Editing an antibody Fv against a Rieske domain-containing protein

The starting design was an antibody Fv that sat on a Rieske domain-containing protein mainly through its VH loops.

Target: MAESGFEKVAETSELSPGEMKSVQLSQEELCLANVDGNFYAIENSCSHMGGPLASGELDGEQVECPLHGAIFNVVTGEVQNPPARDGVQAREVRISGNDILVGPPKP

Starting design: VH: QVQLVESGGGVVQPGGSLRLSCAASGFLFEAYAMHWVRQVPGKGLEWVAIIEHDADTKYYADSVQGRFTISRDNSKKTLFLRMNSLRAEDTAVYYCAKQKHSDRTFRYWGQGTLVTVSS VL: DIQMTQSPSTLSASVGDRVTITCRASQGIDDWLAWYQQKPGKAPKLLIYKASSLKSGVPSRFSGSGSGTEFTLTITSLQPEDFATYYCQQTYSLSTFGQGTKVEIK

Backbone model:
Amino acid sequence: MAESGFEKVAETSELSPGEMKSVQLSQEELCLANVDGNFYAIENSCSHMGGPLASGELDGEQVECPLHGAIFNVVTGEVQNPPARDGVQAREVRISGNDILVGPPKP
Amino acid sequence: QVQLVESGGGVVQPGGSLRLSCAASGFLFEAYAMHWVRQVPGKGLEWVAIIEHDADTKYYADSVQGRFTISRDNSKKTLFLRMNSLRAEDTAVYYCAKQKHSDRTFRYWGQGTLVTVSS
Amino acid sequence: DIQMTQSPSTLSASVGDRVTITCRASQGIDDWLAWYQQKPGKAPKLLIYKASSLKSGVPSRFSGSGSGTEFTLTITSLQPEDFATYYCQQTYSLSTFGQGTKVEIK
């Protein structure tokens, strides 16, 4: 079932709990994370120096950027540790059957 | 899915040499400091060596200084440990470990490779 | 150079007991102290980082405290799966592990 503003980026079988992967949404690269069976998506580019967040380290809801260790919350996109000063954009995520769908930016 | 896989362990005579490898995947290997840690079967953990992301900055435990060389190939995402002048007390399971930036802890380890130094 | 001394070396306990393990550093290490659990045949598993922060997914019965040179790991109600060997690690300067504490069934 297609929902307005949501696009399939992956299937649930592609990502086990505690894992992340980079996915594409049109022209935007996102970090998709599985946190205890719940899926979340944020911009993949760290707000500090553009490091690829999906290539970093996930601990619960925290993703650590691989370049200089900035930490973000994958649920909200909020920055949680220096050197980053700004958050990253989080997006709505929904599951339809086996499909992981990503939608509009979260407020 | 961070994955670290050690290989190269085996049986070697005292005074011999071995080269261990650790294949890394699922993270930006070239951005992280990497470590070797060993454990004599049934005994405690002993830190062995660190190599920084730049592949040039290296430090060793006193027990292996001058005999072991840590290195890395960032393009192949592989960590190495060359062990020379091996002694009986070097017998252990050798783990590679990834250092977290913020707290320097080891949250990802390989399953280890056994080195046995025996005459 | 920084030595880490754990006590006790072995601890016998029953399910439900409160267990305390201590770790002493040979010099001040602020809060750069981690605790690991290890079961036979397995790599160590991180429990606590920065002396008192619980890694995600670790049960709340585990807690860490201390700073400087004296550190404590506490298990408030020991469970069957907690029988294991525990190590402290300093990450202040390079890395050093304590010698380990084996927690056994009484």

All structures and binding changes here came from computation, and none was measured at the bench. Numbering runs sequentially along each chain, without an antibody scheme. Residues marked VH or VL are the binder's, and the rest are the target's.

CDR-H3 lay against acidic strands, where VH Lys98 formed a salt bridge with Glu57, VH Lys100 with Glu57 and Glu64, and VH Arg107 with Asp59. CDR-H1 rested on Ser55 and Pro66, while VH Gln1 reached Glu19 and VL Ser56 met Asp59. Each round was compared with the parent sequence, the best design up to that point, which was replaced only by a predicted improvement.

1. Changing VH histidine 101 to methionine gave a predicted loss of affinity. This CDR-H3 histidine had packed against Glu64, Pro66 and Gly69, with hydrogen bonds to Glu64 and the Pro66 backbone. The variant could not be placed reliably, but methionine lacks both the ring and its hydrogen-bonding nitrogens, and either may have mattered.

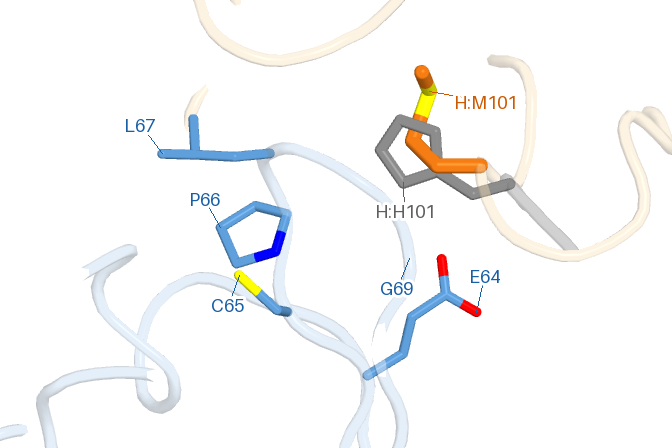
VH histidine 101 to methionine near Glu64, Pro66 and Gly69, with the old side chain gray, the new one orange and target residues blue. Each close-up shows one of several predicted models, with close polar atoms joined by dashes; a bond that most other predictions lack is treated as absent in the text.

2. Against the target, the VH leucine 28 to tyrosine variant was predicted to perform worse than the parent sequence. In CDR-H1, the leucine had packed on Pro66 and made a main-chain hydrogen bond with Ser55. Tyrosine's placement was uncertain; its larger ring may have fitted poorly there.

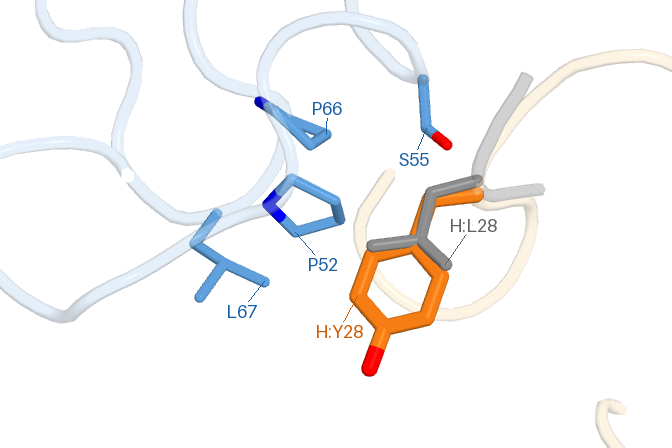
VH leucine 28 to tyrosine near Ser55 and Pro66.

3. Following VH serine 102 to valine, the target was expected to be bound about as well as by the parent sequence, which was retained. Serine had hydrogen-bonded to Glu64 through both backbone and hydroxyl. No dependable pose emerged for valine, but the tie suggested that the hydroxyl was dispensable in this background.

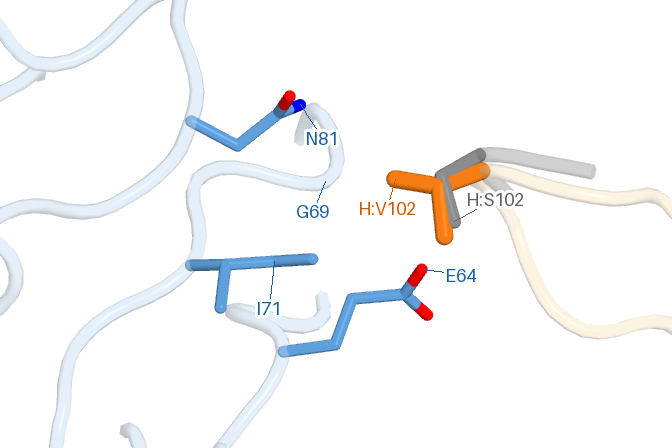
VH serine 102 to valine near Glu64, Ile71 and Asn81.

4. Pairing VH leucine 28 to serine with VH lysine 100 to leucine lowered predicted affinity. The first edit shortened a side chain that had rested on Pro66, and the second removed the charge bridging Glu57 and Glu64. Either could have been responsible, and the variant's position was unresolved.

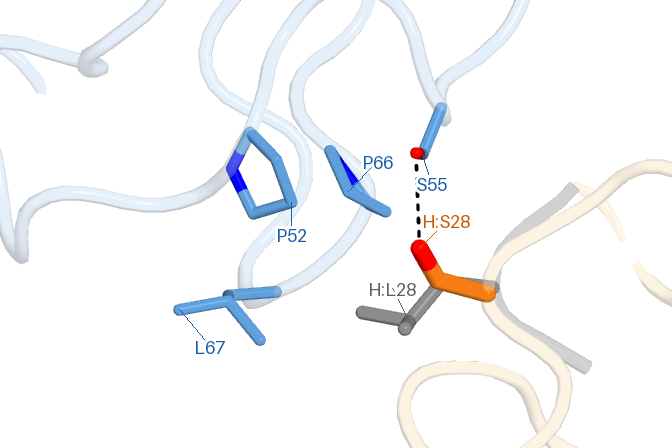
VH leucine 28 to serine near Ser55 and Pro66.

5. The variant combining VH lysine 100 to arginine and VH serine 102 to tryptophan was predicted to outperform the parent sequence. Arginine kept the salt bridges to Glu57 and Glu64, and its broad guanidinium group may have spanned them better. Tryptophan kept the backbone bond to Glu64 and traded the hydroxyl bond for packing on Ile71 and Asn81. Both edits were carried forward, their contributions unseparated.

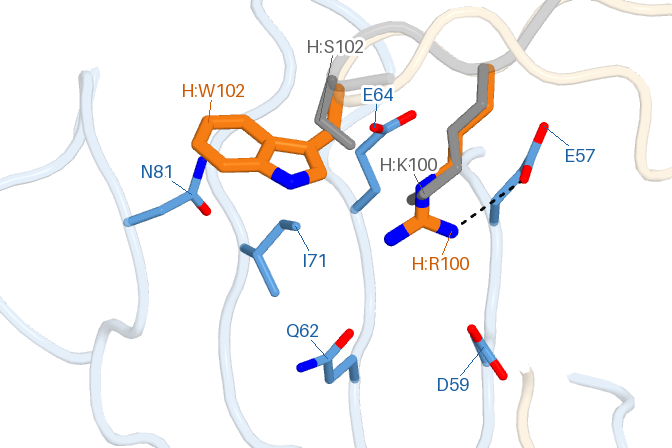
VH lysine 100 to arginine and VH serine 102 to tryptophan near Glu57, Glu64, Ile71 and Asn81.

6. After VH tyrosine 108 to methionine and VL tyrosine 49 to arginine, binding was expected to be far weaker than with the parent sequence. VH Tyr108 had packed on Glu57, while the framework residue VL Tyr49 only grazed Asp59 and Gln62. Arginine near an aspartate might seem attractive, but no trustworthy pose resulted, and the cost could not be assigned to either edit.

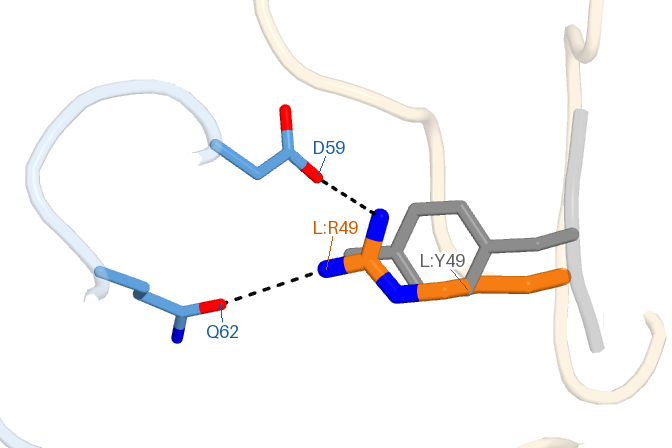
VL tyrosine 49 to arginine near Asp59 and Gln62.

7. VH arginine 100 to glutamate, together with VL tyrosine 49 to phenylalanine, produced a large predicted loss. The VL edit merely removed a hydroxyl at the interface's edge, whereas the VH edit put an acid where arginine had paired with Glu57 and Glu64. Repulsion seemed the likelier cause, though the edits were not separated and the geometry was uncertain.

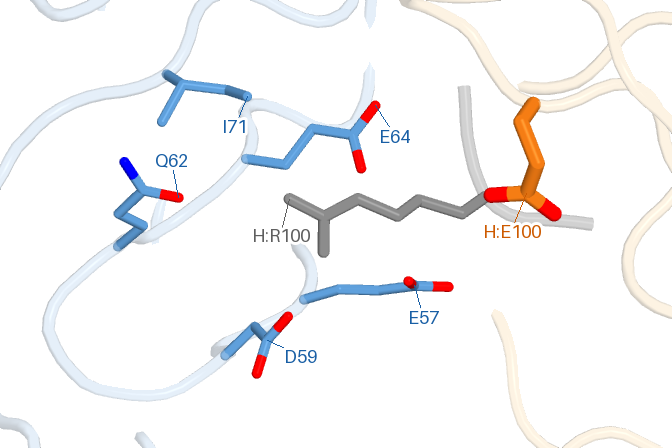
VH arginine 100 to glutamate near Glu57 and Glu64.

8. The variant with VH phenylalanine 27 to alanine and VH tryptophan 102 to phenylalanine was predicted to fare far worse than the parent sequence, and settled into no convincing pose. VH Trp102 had lain on Ile71 and Asn81. VH Phe27 had only brushed Ser55, but a ring there often supports CDR-H1 from within, so the loop's shape may have suffered.

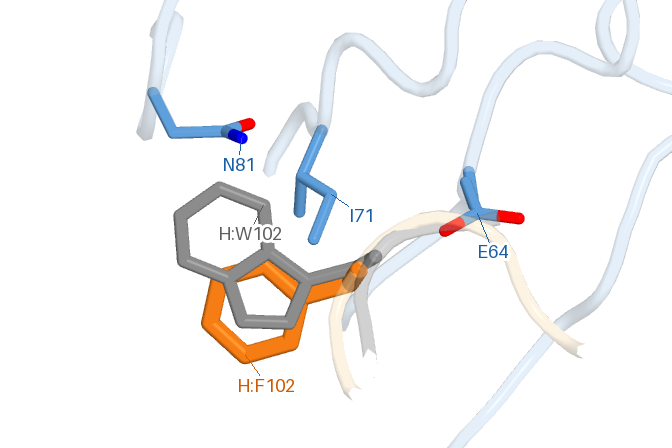
VH tryptophan 102 to phenylalanine near Ile71 and Asn81.

9. Following VH alanine 31 to leucine and VH histidine 53 to aspartate, the target was expected to be bound better than by the parent sequence. Alanine had touched Pro66, and leucine also reached Leu67, extending the hydrophobic contact. VH position 53, in CDR-H2, made no lasting contact before or after. VH Leu28 now packed on Ser55, giving up its main-chain bond there and its contact with Pro52, and VH Lys98 stopped packing on Glu57 but kept its salt bridge. The leucine offered the more visible explanation, but was not tested alone. Both edits were kept.

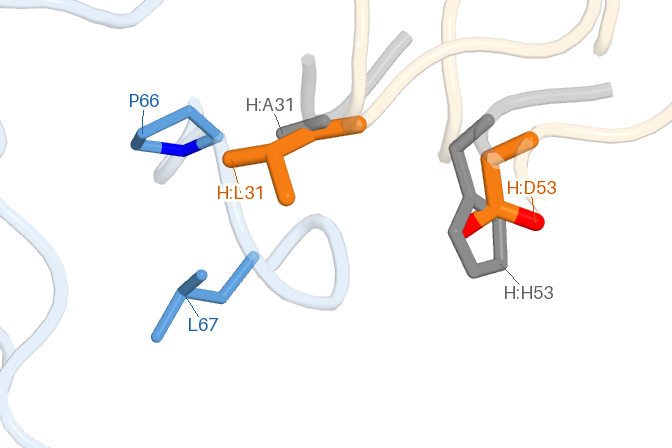
VH alanine 31 to leucine and VH histidine 53 to aspartate, with Pro66 and Leu67.

10. VH arginine 100 to leucine caused a steep drop in predicted affinity, and the complex could not be modelled with confidence. Leucine could offer packing but no salt bridge to Glu57 or Glu64, so this single edit pointed to the importance of arginine's charged tip.

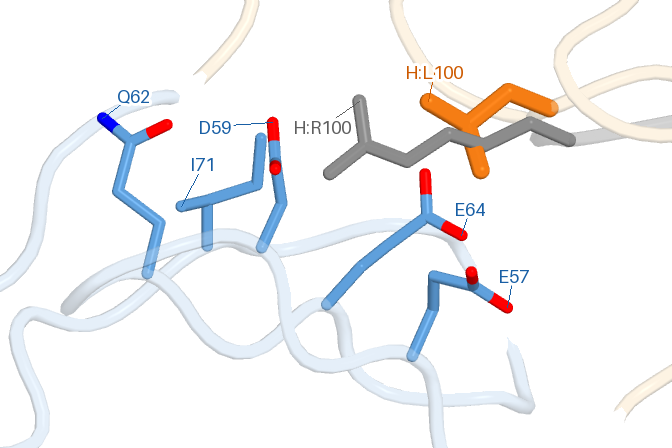
VH arginine 100 to leucine near Glu57 and Glu64.

11. Against the target, the VH leucine 28 to phenylalanine variant was predicted to do far worse than the parent sequence. Leucine had nestled against Ser55 and Pro66. Phenylalanine had no reliable placement but was also hydrophobic, so, as with tyrosine, size or shape was the probable difficulty.

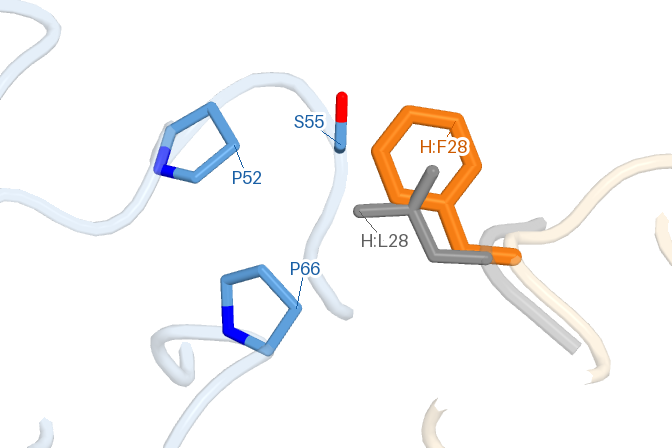
VH leucine 28 to phenylalanine near Ser55 and Pro66.

12. With VH leucine 28 to threonine and VH arginine 100 to lysine, much weaker binding was expected than with the parent sequence. Threonine offered less hydrophobic surface to Ser55 and Pro66. Lysine retained the charge and had bridged Glu57 and Glu64 in the starting design. With two edits and a doubtful pose, neither could be singled out.

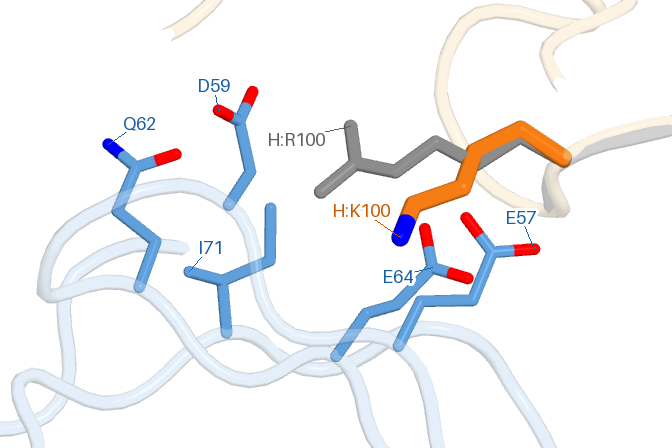
VH arginine 100 to lysine near Glu57 and Glu64, with the variant laid onto the earlier design's pose.

13. VH leucine 31 to isoleucine plus VH lysine 98 to arginine brought a large predicted loss. Leucine had covered Pro66 and Leu67, and lysine had paired with Glu57. Both edits preserved chemical character, so altered branching or bulk may have mattered, but there was no firm pose to show how.

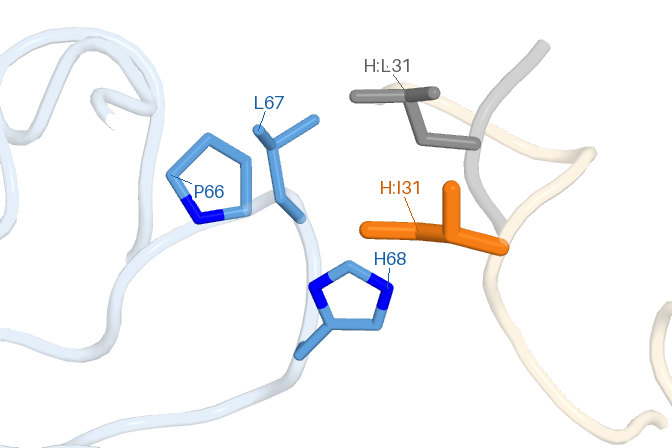
VH leucine 31 to isoleucine near Pro66 and Leu67.

14. The variant carrying VH tyrosine 32 to phenylalanine and VH histidine 101 to glutamine was predicted to perform far below the parent sequence. Both original residues had packed on Pro66, and the histidine also lay against Glu64, His68 and Gly69. The variant's contacts were indeterminate. Losing the imidazole ring would fit the methionine result, though the missing tyrosine hydroxyl could also have contributed.

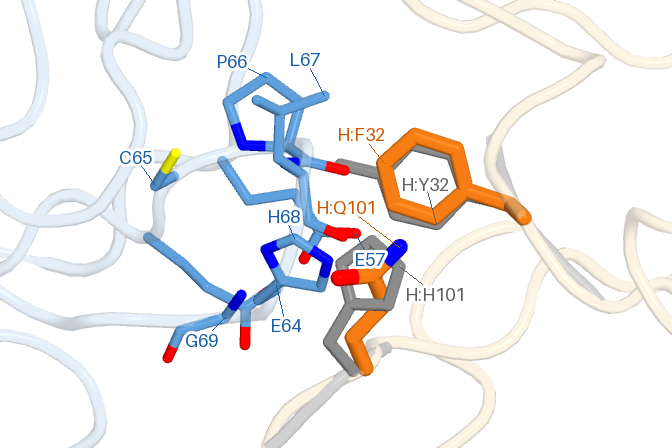
VH histidine 101 to glutamine and VH tyrosine 32 to phenylalanine near Glu64, Pro66 and His68, with the variant laid onto the earlier design's pose.

15. Following VH leucine 28 to arginine and VH leucine 31 to arginine, the target was expected to be bound far less well than by the parent sequence. No credible pose was found. The leucines had covered Ser55, Pro66 and Leu67, an uncharged patch that presumably offered arginine no partner, despite the acids elsewhere.

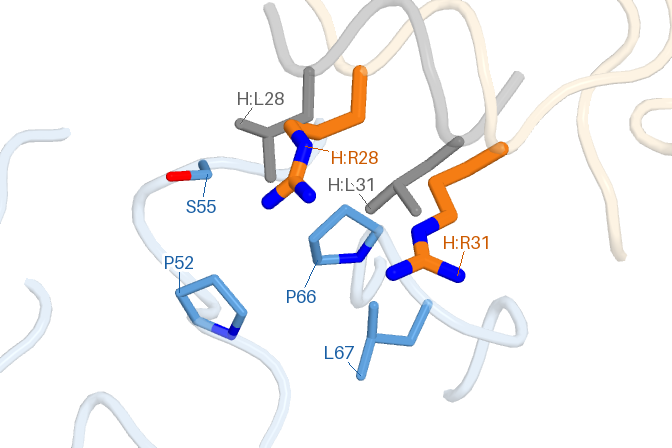
VH leucine 28 to arginine and VH leucine 31 to arginine near Ser55, Pro66 and Leu67.

16. VH tryptophan 102 to serine gave a predicted gain in affinity and was carried forward. Restoring serine gave up the packing on Ile71 and Asn81 and recovered the side-chain hydrogen bond to Glu64, while VH His101 stopped packing on that glutamate. This hinted that arginine had driven the gain in round 5, although the background had since changed.

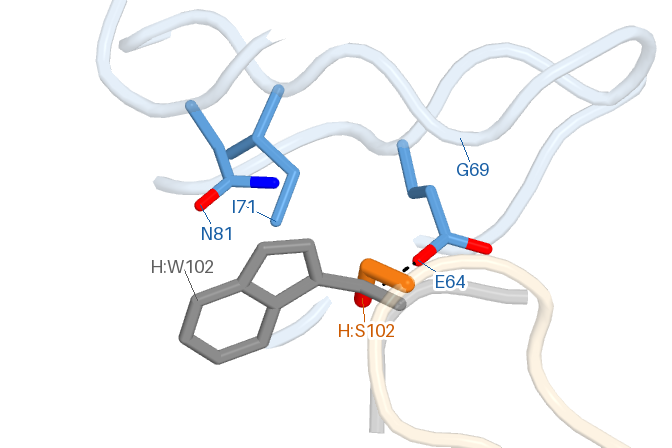
VH tryptophan 102 to serine near Glu64, Ile71 and Asn81.

17. Against the target, the VH arginine 100 to asparagine variant was predicted to perform far worse than the parent sequence. Asparagine still reached Glu57 and Glu64, but with neutral hydrogen bonds in place of salt bridges. VL Lys55 gained packing and a salt bridge with Asp59, and VL Ser56 bonded to the Gly60 backbone, yet these apparently could not compensate for the lost charge.

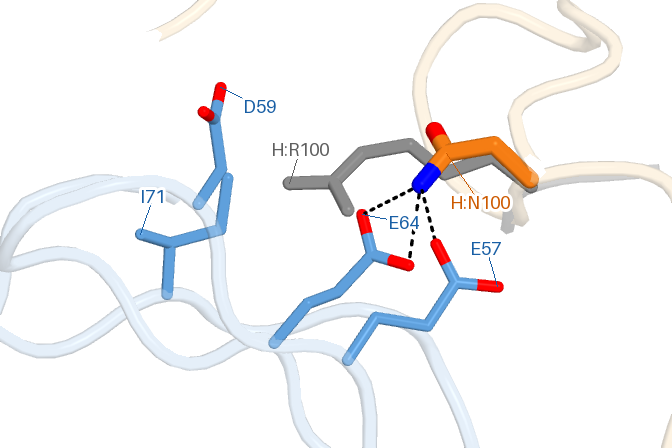
VH arginine 100 to asparagine near Glu57 and Glu64.

The best design came from round 16 and differed from the start by VH alanine 31 to leucine, VH histidine 53 to aspartate and VH lysine 100 to arginine. It was predicted to bind far better than the starting design, with moderate confidence in the modelled interface.

Final design: VH: QVQLVESGGGVVQPGGSLRLSCAASGFLFELYAMHWVRQVPGKGLEWVAIIEDDADTKYYADSVQGRFTISRDNSKKTLFLRMNSLRAEDTAVYYCAKQRHSDRTFRYWGQGTLVTVSS VL: DIQMTQSPSTLSASVGDRVTITCRASQGIDDWLAWYQQKPGKAPKLLIYKASSLKSGVPSRFSGSGSGTEFTLTITSLQPEDFATYYCQQTYSLSTFGQGTKVEIK

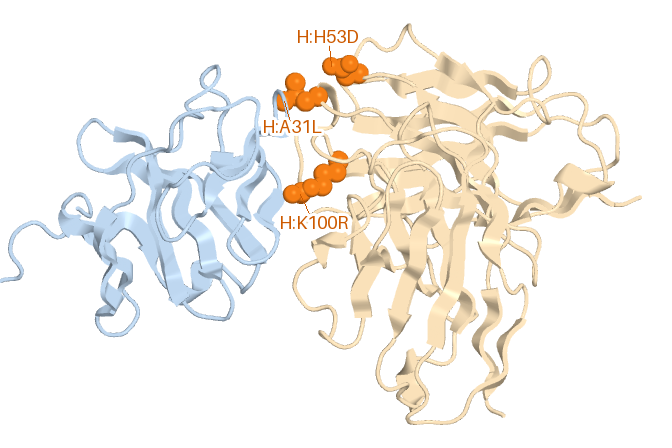
The whole final complex, with the target pale blue, the binder pale orange and side chains that differ from the start as orange spheres.

For this target, the predictions favored positive charge facing the acidic strands, above all VH Arg100 between Glu57 and Glu64, accompanied by VH Lys98 at Glu57 and VH Arg107 at Asp59. Beside these, they favored VH His101 against Pro66 and Gly69, and serine over tryptophan at VH 102. On the uncharged patch of Ser55, Pro66 and Leu67, they favored leucine at VH 28 and, less cleanly established, at VH 31. They argued against neutral or acidic residues at VH 100, aromatic rings at VH 28, replacing VH His101 and putting arginines on the uncharged patch. VH Phe27, VH Tyr32, VH Tyr108 and VL Tyr49 seemed safest left alone, though each was changed only alongside another edit.